Editing a minibinder against a Modestobacter DUF1801 protein

The target was a DUF1801 domain-containing protein from an unclassified Modestobacter, possibly just one domain of it. Its binding site combined strands bearing Arg44, Asn51, Phe64 and Val73 with loops bearing Gly46, Trp47, Arg66 and Thr90. Every structure and binding outcome here was computed, and none was measured.

Target sequence: MSAPAPPDEIQQLLAGHPLAVARATLDLRDLLRTAYPELQERVRTGWHSTNHRHPQAGFVCGLFPRDTGVTLVFERGTQLPDPEGLLRGTGRTVRSLEFVAAPTPEAADAVAEFVHQAIALGRRSNLR

Starting binder, 64 residues: PDEPLDPEEAAEFAALRDEIFRRVVIEGAEAPTLSELDEESKFLPTKAGLARMREILAELEAQQ

Backbone model:
Amino acid sequence: MSAPAPPDEIQQLLAGHPLAVARATLDLRDLLRTAYPELQERVRTGWHSTNHRHPQAGFVCGLFPRDTGVTLVFERGTQLPDPEGLLRGTGRTVRSLEFVAAPTPEAADAVAEFVHQAIALGRRSNLR
Amino acid sequence: PDEPLDPEEAAEFAALRDEIFRRVVIEGAEAPTLSELDEESKFLPTKAGLARMREILAELEAQQ
């Protein structure tokens, strides 16, 4: 069962951001909600983000609107197949993608694939 | 209970959050999980949340 965040909380999250950042965030939200309706969305006021969780896989990704763009974060991003080297980051676990405008169709396809793989990874990790 | 932040404290909270995000997400520093603050979302941004952000940043600054 999907549980989108309340509309007021989403509006509040984006209210102080440039239109381009708000639009990019909403487009990525729409992608996640359309392609993965089973994800449960919550606004995190402390981190200023949305949290997208799968009932079996747990945390899948988060959207972090910022001053100049929105960052899509995969907590275990280093374990996601990335043959084209699209994910950013230098740490041991976290990887991300950054969007300064609405994603191109190619970027949207890559996002959908990374999310698919993040769900699969989480389901394997949470067996038993 | 949770006390709200005055405007200067709210600005500090946002600045610390942005710096911690940069350190953890972009630079890959070791830190408490991003989800630690999620369970207490009703109480953030608050004086308790600000104090926690200060602690996290201090821990990150103590690392190389």
């Amino acid at each position: 069962m999907s549980a989108p965040a309340p509309p007021d909380e989403i509006q509040q999250l984006l209210a102080g951001h440039p239109l381009a950042v708000a639009r990019a965030t909403l487009d990525l939200r729409d992608l996640l909600r359309t392609a993965y309706p089973e994800l449960q969305e919550r606004v995190r006021t402390g981190w200023h983000s949305t949290n997208h969780r799968h009932p079996q896989a747990g945390f899948v990704c988060g959207l972090f609107p910022r001053d100049t763009g929105v960052t899509l974060v995969f907590e275990r991003g280093t374990q996601l197949p990335d043959p084209e080297g699209l994910l950013r980051g230098t740490g041991r676990t976290v990887r991300s993608l950054e969007f300064v405008a609405a994603p191109t169709p190619e970027a949207a396809d890559a996002v959908a694939e990374f999310v698919h793989q993040a769900i699969a990874l989480g389901r394997r990790s949470n067996l038993r | 209970p949770d006390e709200p932040l005055d405007p200067e404290e709210a600005a500090e909270f946002a600045a610390l959050r942005d710096e911690i995000f940069r350190r953890v997400v972009i630079e890959g520093a070791e830190a408490p999980t991003l989800s630690e603050l999620d369970e207490e979302s009703k109480f953030l941004p608050t004086k308790a949340g600000l104090a926690r952000m200060r602690e996290i940043l201090a821990e990150l600054e103590a690392q190389q």

In the binder's first helix, Phe13 lay on target Gly46, Arg17 and Ile20 on target Trp47, and Phe21 and Val25 around target Val73. The following loop contributed Leu34, Leu37 and Asp38. All edits were made in the binder, and each variant was compared with the baseline, the best design up to that point.

The predicted binding verdict on Arg17Met + Val25His was that it worsened greatly. Arg17 had rested against target Trp47 and His48, and Val25 against target Val73. Histidine is larger and more polar than valine and may have suited that nonpolar contact poorly, but the variant could not be placed reliably on the target, and neither edit could be singled out.

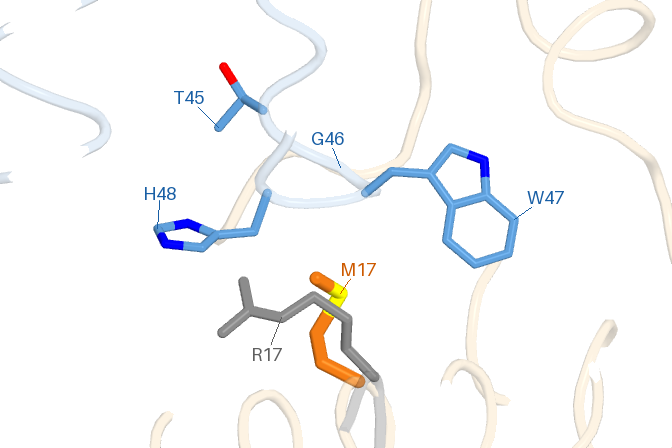
Arg17Met near target Trp47 and His48, with the old side chain gray, the new one orange and target residues blue. These views use one predicted model apiece and draw its polar contacts as dashes; a bond that most other predictions lack is treated as absent in the text.

Under Leu37Ala + Asp38Ser, predicted binding was essentially unaffected, and the baseline was kept. Shortening these loop residues removed the packing of Leu37 on target Trp47, along with the salt bridge from Asp38 to target Arg44 and its hydrogen bond to target Asn51. Other loop residues may have compensated, since Leu34 now met target Phe64, Ser35 met target Phe59, and Glu40 hydrogen-bonded to the backbone of target Gly46.

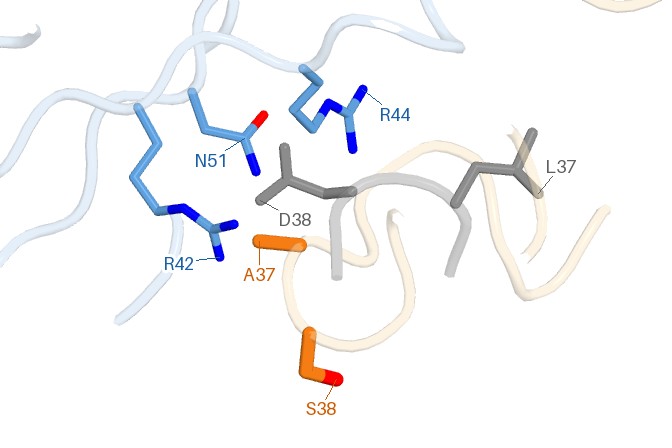
Asp38Ser and Leu37Ala near target Arg42, Arg44 and Asn51, with the old binder laid onto the new pose.

In this binder, Pro1Gln + Arg22Glu + Ile26Arg + Ser41Asp boosted predicted binding, and all four edits entered the baseline. Positions 1 and 41 made no lasting contact before or after. On the first helix, Arg22 had also been free, whereas Glu22 formed a salt bridge with target Arg66. Ile26 had only grazed the target, but Arg26 paired with target Glu98 and hydrogen-bonded to target Thr71 and Thr90, although it sat near the like charge of target Arg66. Better charge matching plausibly helped, though no edit was isolated.

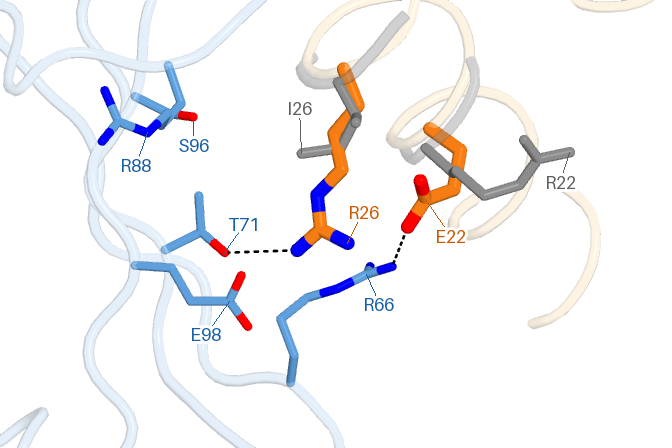
Ile26Arg and Arg22Glu near target Arg66, Thr71 and Glu98.

The Phe21Thr + Arg26Tyr + Leu34Gly + Pro45Tyr variant was expected to bind far less avidly than the baseline. No dependable pose emerged. Phe21 had covered target Phe64, Arg66 and Thr71, and Leu34 had lain on target Val73, so threonine and glycine probably left too little nonpolar surface there. Tyrosine also removed the charge at position 26 and replaced a proline that had skimmed target Thr45.

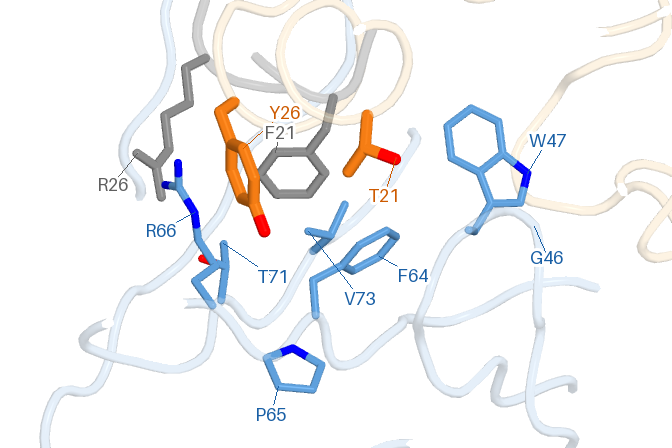
Arg26Tyr and Phe21Thr near target Phe64, Arg66, Thr71 and Val73.

For Phe13Tyr + Leu44Phe, the computed verdict was greatly improved binding, and this variant became the baseline. Phe13 had simply lain against target Gly46, while the added hydroxyl of Tyr13 allowed a hydrogen bond to that residue's backbone. Lacking a side chain, glycine leaves its backbone open to such an approach. In the binder's loop, Phe44 settled onto target Thr45, which leucine had hardly reached. Binder Phe21, Leu34 and Asp38 also gained contacts with target Trp47. Either edit, or both, could have driven the gain.

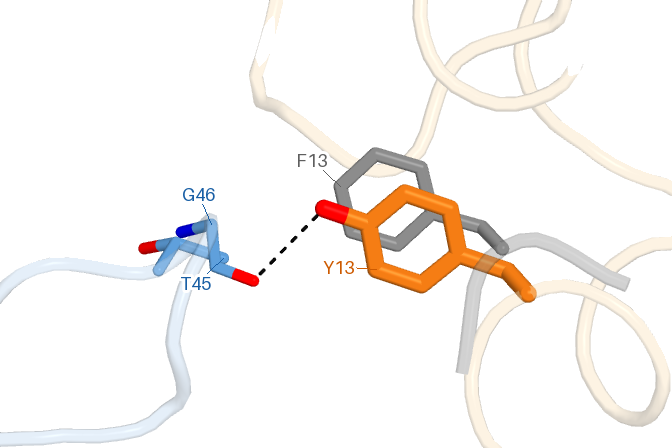
Phe13Tyr beside target Thr45 and Gly46.

Under Leu37Met + Lys42Asp, modelled binding was worse. Methionine lay on target Trp47 as leucine had, and Asp42 only brushed target Arg44, forming no salt bridge where lysine had made no steady contact. Elsewhere, binder Phe21 and Leu34 lost contacts with target Trp47 while Met53 gained one. The interface seemed to have shifted, but the contacts offered no clear cause for the decline.

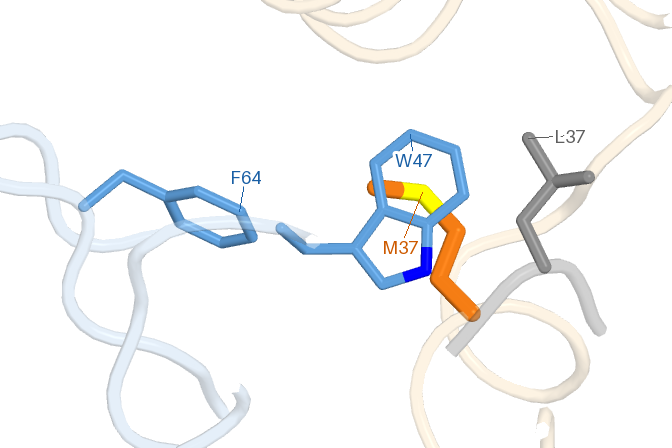
Leu37Met beside target Trp47 and Phe64.

The combination Asp18Ala + Val24Ile + Arg26Lys + Glu39Tyr sharply reduced predicted binding. Lys26 kept the salt bridge to target Glu98 but not the hydrogen bond to target Thr71. Tyr39 gave up the salt bridge between Glu39 and target Arg42, and Ala18 lost a faint contact with target Arg66. Ile24, like valine, scarcely met target Val94. Removing acidic groups near target arginines may have been costly, though the edits could not be separated.

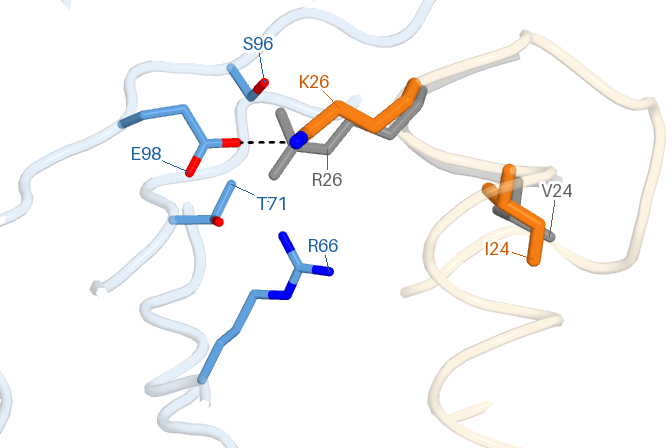
Arg26Lys and Val24Ile, shown with target Arg66, Thr71, Ser96 and Glu98.

The Tyr13Phe + Ile20Met + Glu30Asp + Asp38Asn variant was predicted to bind much more weakly than the baseline. Met20 still lay on target Trp47, and Asp30 still paired with target Arg92. Phe13, however, lacked the hydroxyl that had bonded to target Gly46, and neutral Asn38 kept only a backbone hydrogen bond to target Arg44. Since Asp38 had earlier been replaced without evident cost, the missing hydroxyl was the more persuasive suspect, though not a proven one.

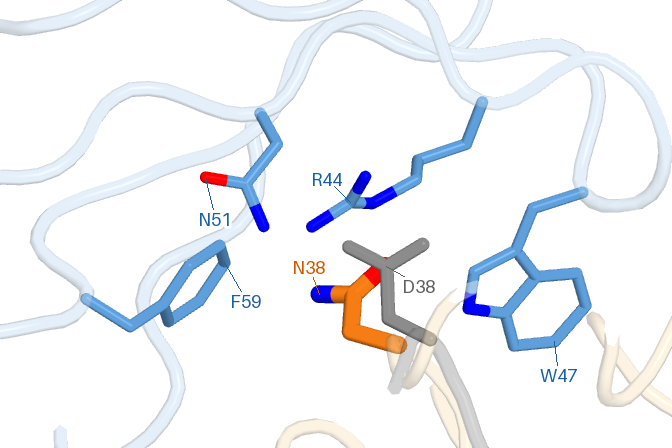
Asp38Asn near target Arg44, Trp47 and Asn51.

The verdict on Glu22Val + Val24Asn + Glu27Lys + Leu37Phe was that predicted binding worsened markedly. Valine could not maintain the salt bridge from position 22 to target Arg66, and Lys27 brought positive charge toward an arginine-rich surface. Asn24 and Lys27 remained at the fringe of the interface, like the residues they replaced. Phe37 still lay on target Trp47, but the backbone of binder Leu34 lost its hydrogen bond there. Both charge and bulk could have contributed.

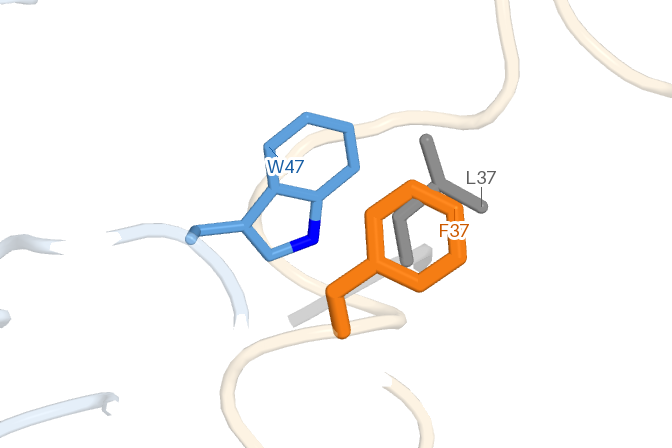
Leu37Phe beside target Trp47.

Under Val24Met + Arg26Gln, computed binding was far worse. Gln26 retained a backbone hydrogen bond to target Thr90 but lost the links to target Glu98 and Thr71. Met24 made no more of target Val94 than valine had, while binder Phe21 withdrew from target Val73 and Trp47. The helix may have seated differently, and the lost salt bridge could not be assumed to be the cause.

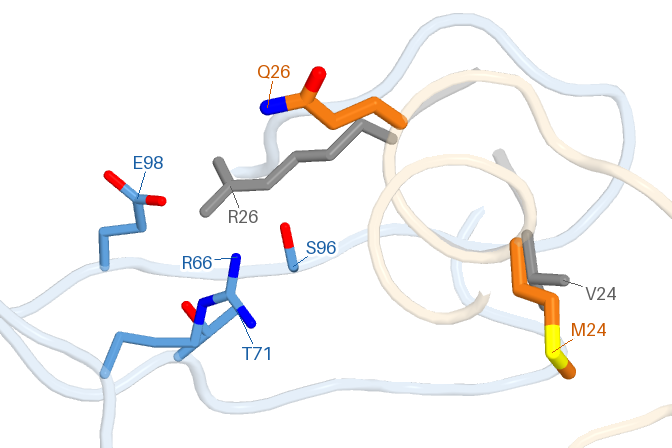
Arg26Gln and Val24Met, shown with target Arg66, Thr71, Ser96 and Glu98.

In this binder, Glu30Arg + Leu37Phe strongly reduced modelled binding. Glu30, in the loop, had formed a salt bridge with target Arg92. Arginine reversed that charge and found no stable partner, as might be expected of like charges. Phe37 again lay on target Trp47, and the backbone bond from binder Leu34 to that residue again disappeared.

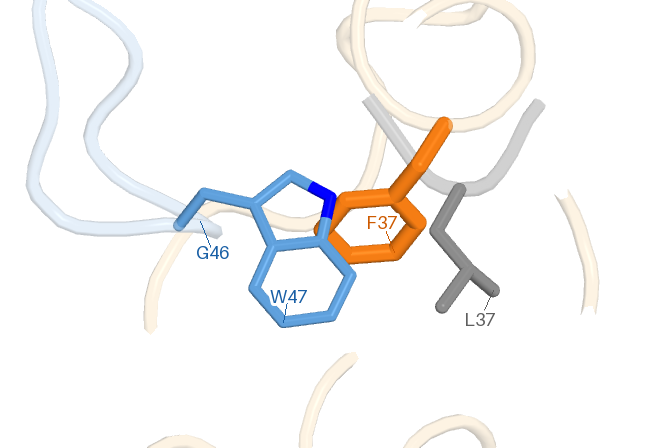
Leu37Phe near target Gly46 and Trp47.

The Phe21Tyr + Leu37Phe variant was expected to bind far less tightly than the baseline. Tyr21 hydrogen-bonded to target Thr71 but no longer packed against target Val73 or Trp47, and binder Arg26 lost its own bond to that threonine. The hydroxyl may thus have merely traded one interaction for others. Phe37 reached target Phe64 as well as Trp47, yet its recurrence in poor variants suggested that the ring was too bulky for this loop position.

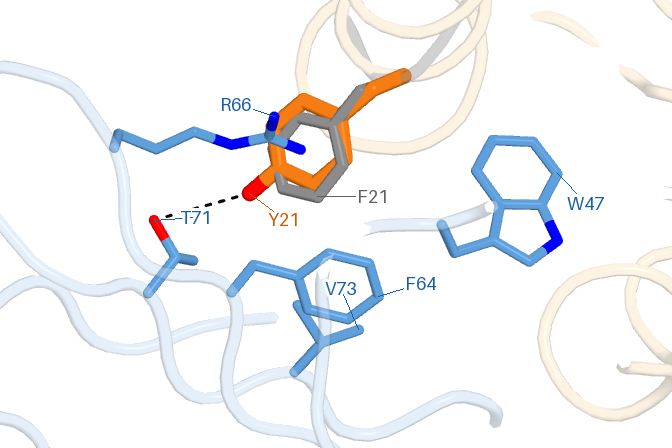
Phe21Tyr among target Trp47, Phe64, Arg66, Thr71 and Val73.

For Val25Gly + Pro45Ala, the predicted verdict was severely worsened binding. The model gave no trustworthy arrangement of the complex. Val25 had nestled against target Val73 and Val94, and Pro45 against target Thr45. Glycine removes such packing and tends to destabilize a helix, while alanine frees a loop that proline restrains, so either edit could have undermined the fit.

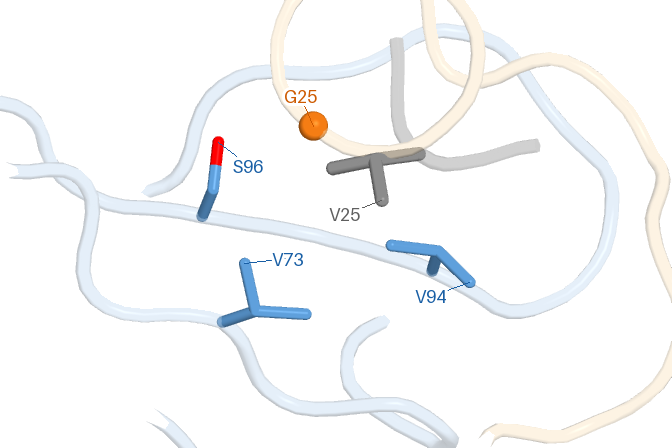
Val25Gly near target Val73, Val94 and Ser96.

Under Arg17Leu + Phe21Leu, predicted binding was much worse. Leu17 kept contact with target Trp47 but not with His48. Leu21 still touched target Phe64 and Arg66, but no longer Trp47, Thr71 or Val73. Both replacements were hydrophobic, which suggested that reach and shape mattered on this face of the helix, beyond hydrophobicity alone.

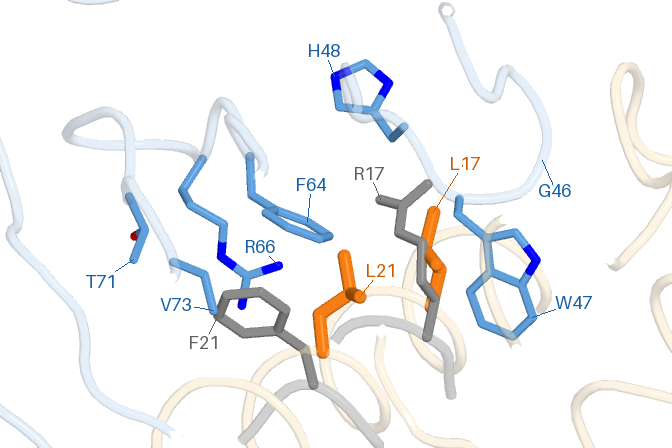
Phe21Leu and Arg17Leu near target Trp47, His48, Phe64 and Val73.

The pair Gly28Ala + Pro45Tyr greatly reduced computed binding. Ala28, just past the first helix, only skimmed target Thr90 and Gly91, little more than glycine had done. Tyr45 lost the contact that proline had made with target Thr45. Glycine and proline have unusual backbone preferences, so a disturbed loop shape was a reasonable inference.

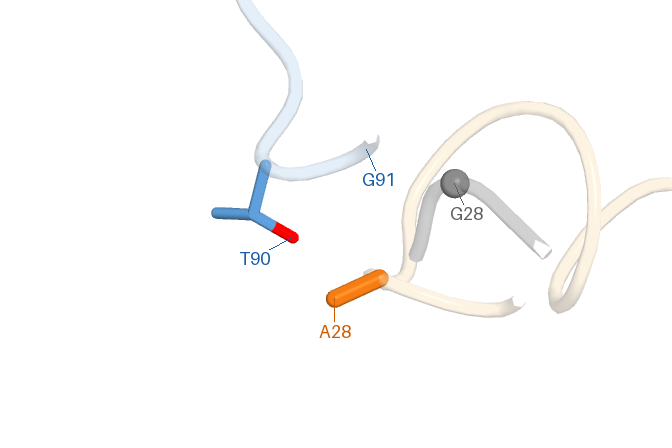
Gly28Ala beside target Thr90 and Gly91.

The Tyr13Trp + Thr33Met + Leu37Ile + Phe43Asn variant was predicted to bind far less avidly than the baseline. Trp13 lay on target Gly46 without the hydrogen bond that tyrosine had made. In the loop, Met33 reached target Trp47, whereas threonine had just grazed target Glu75. Ile37, however, left the indole ring of that tryptophan, and polar Asn43 hardly touched the surface Phe43 had covered. The lost hydrogen bond and poorer coverage of the ring probably outweighed the new contact.

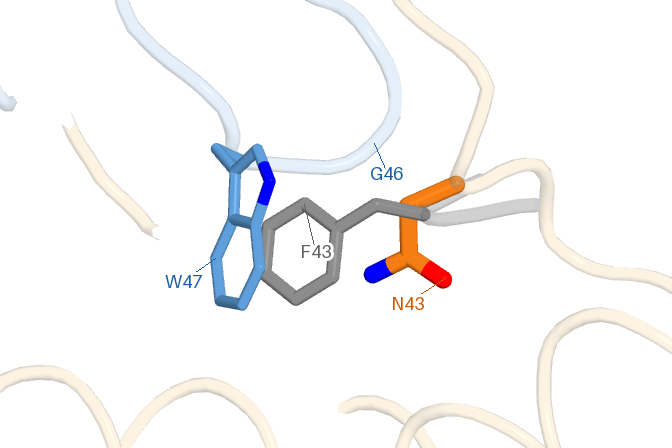
Phe43Asn near target Gly46 and Trp47.

The computed verdict on Arg26Ile + Phe43Ile was that binding improved, and both edits were kept. Ile43 gave up target Gly46 but maintained a nonpolar contact with target Trp47. Ile26, the starting residue, surrendered the salt bridge and hydrogen bonds of arginine, but also removed a positive charge from beside target Arg66. Binder Glu27 gained a backbone hydrogen bond to target Thr90, and Thr33 packed against target Glu75. Relief of repulsion could not be the whole explanation, because glutamine had also removed that charge, and the gain may have come from position 43.

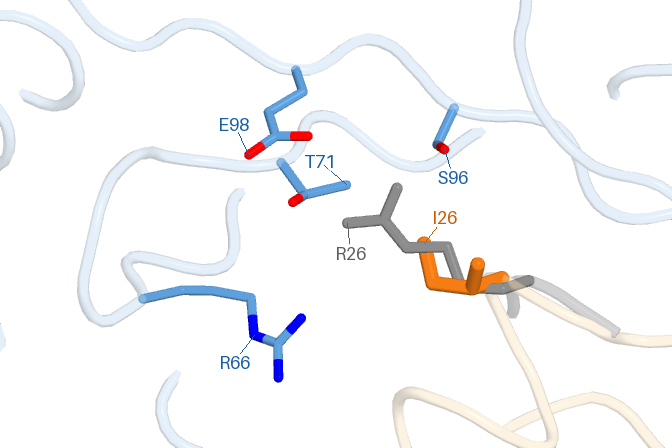
Arg26Ile near target Arg66, Thr71, Ser96 and Glu98.

This variant was the best overall, with a confidently modelled interface and predicted binding far better than at the start. It carried Pro1Gln + Phe13Tyr + Arg22Glu + Ser41Asp + Phe43Ile + Leu44Phe.

Final binder: QDEPLDPEEAAEYAALRDEIFERVVIEGAEAPTLSELDEEDKIFPTKAGLARMREILAELEAQQ

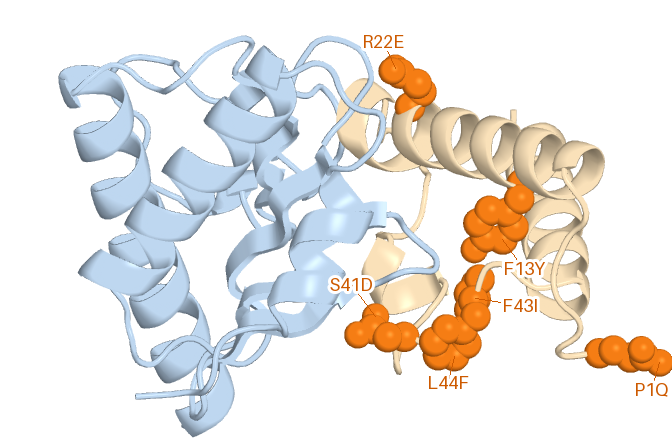
The whole final complex, with the target pale blue, the binder pale orange and side chains that differ from the start as orange spheres.

Although edits were never tested singly, the predictions favored a binder that surrounded target Trp47 with Arg17 and the nonpolar side chains of Ile20, Leu34, Ile43, Met53 and Ile56. They favored phenylalanine at binder position 21 and valine at 25 over the patch around target Phe64 and Val73. Tyrosine at 13 supplied a hydrogen bond to the backbone of target Gly46, and glutamate at 22 complemented target Arg66. Binder Asp38 and Asp41 ended up hydrogen-bonded to target Trp47 and Asn51, respectively, while the binder's backbone at 27 and 29 engaged the target's loop from Thr90 to Arg92.

The predictions disfavored variants that replaced binder Val24, Gly28 or Pro45, put phenylalanine at 37 or a polar residue at 43, or reversed the charge facing target Arg92. Extra contacts were no guarantee of better predicted binding, since the best design did without all the polar bonds that an arginine side chain had made at position 26.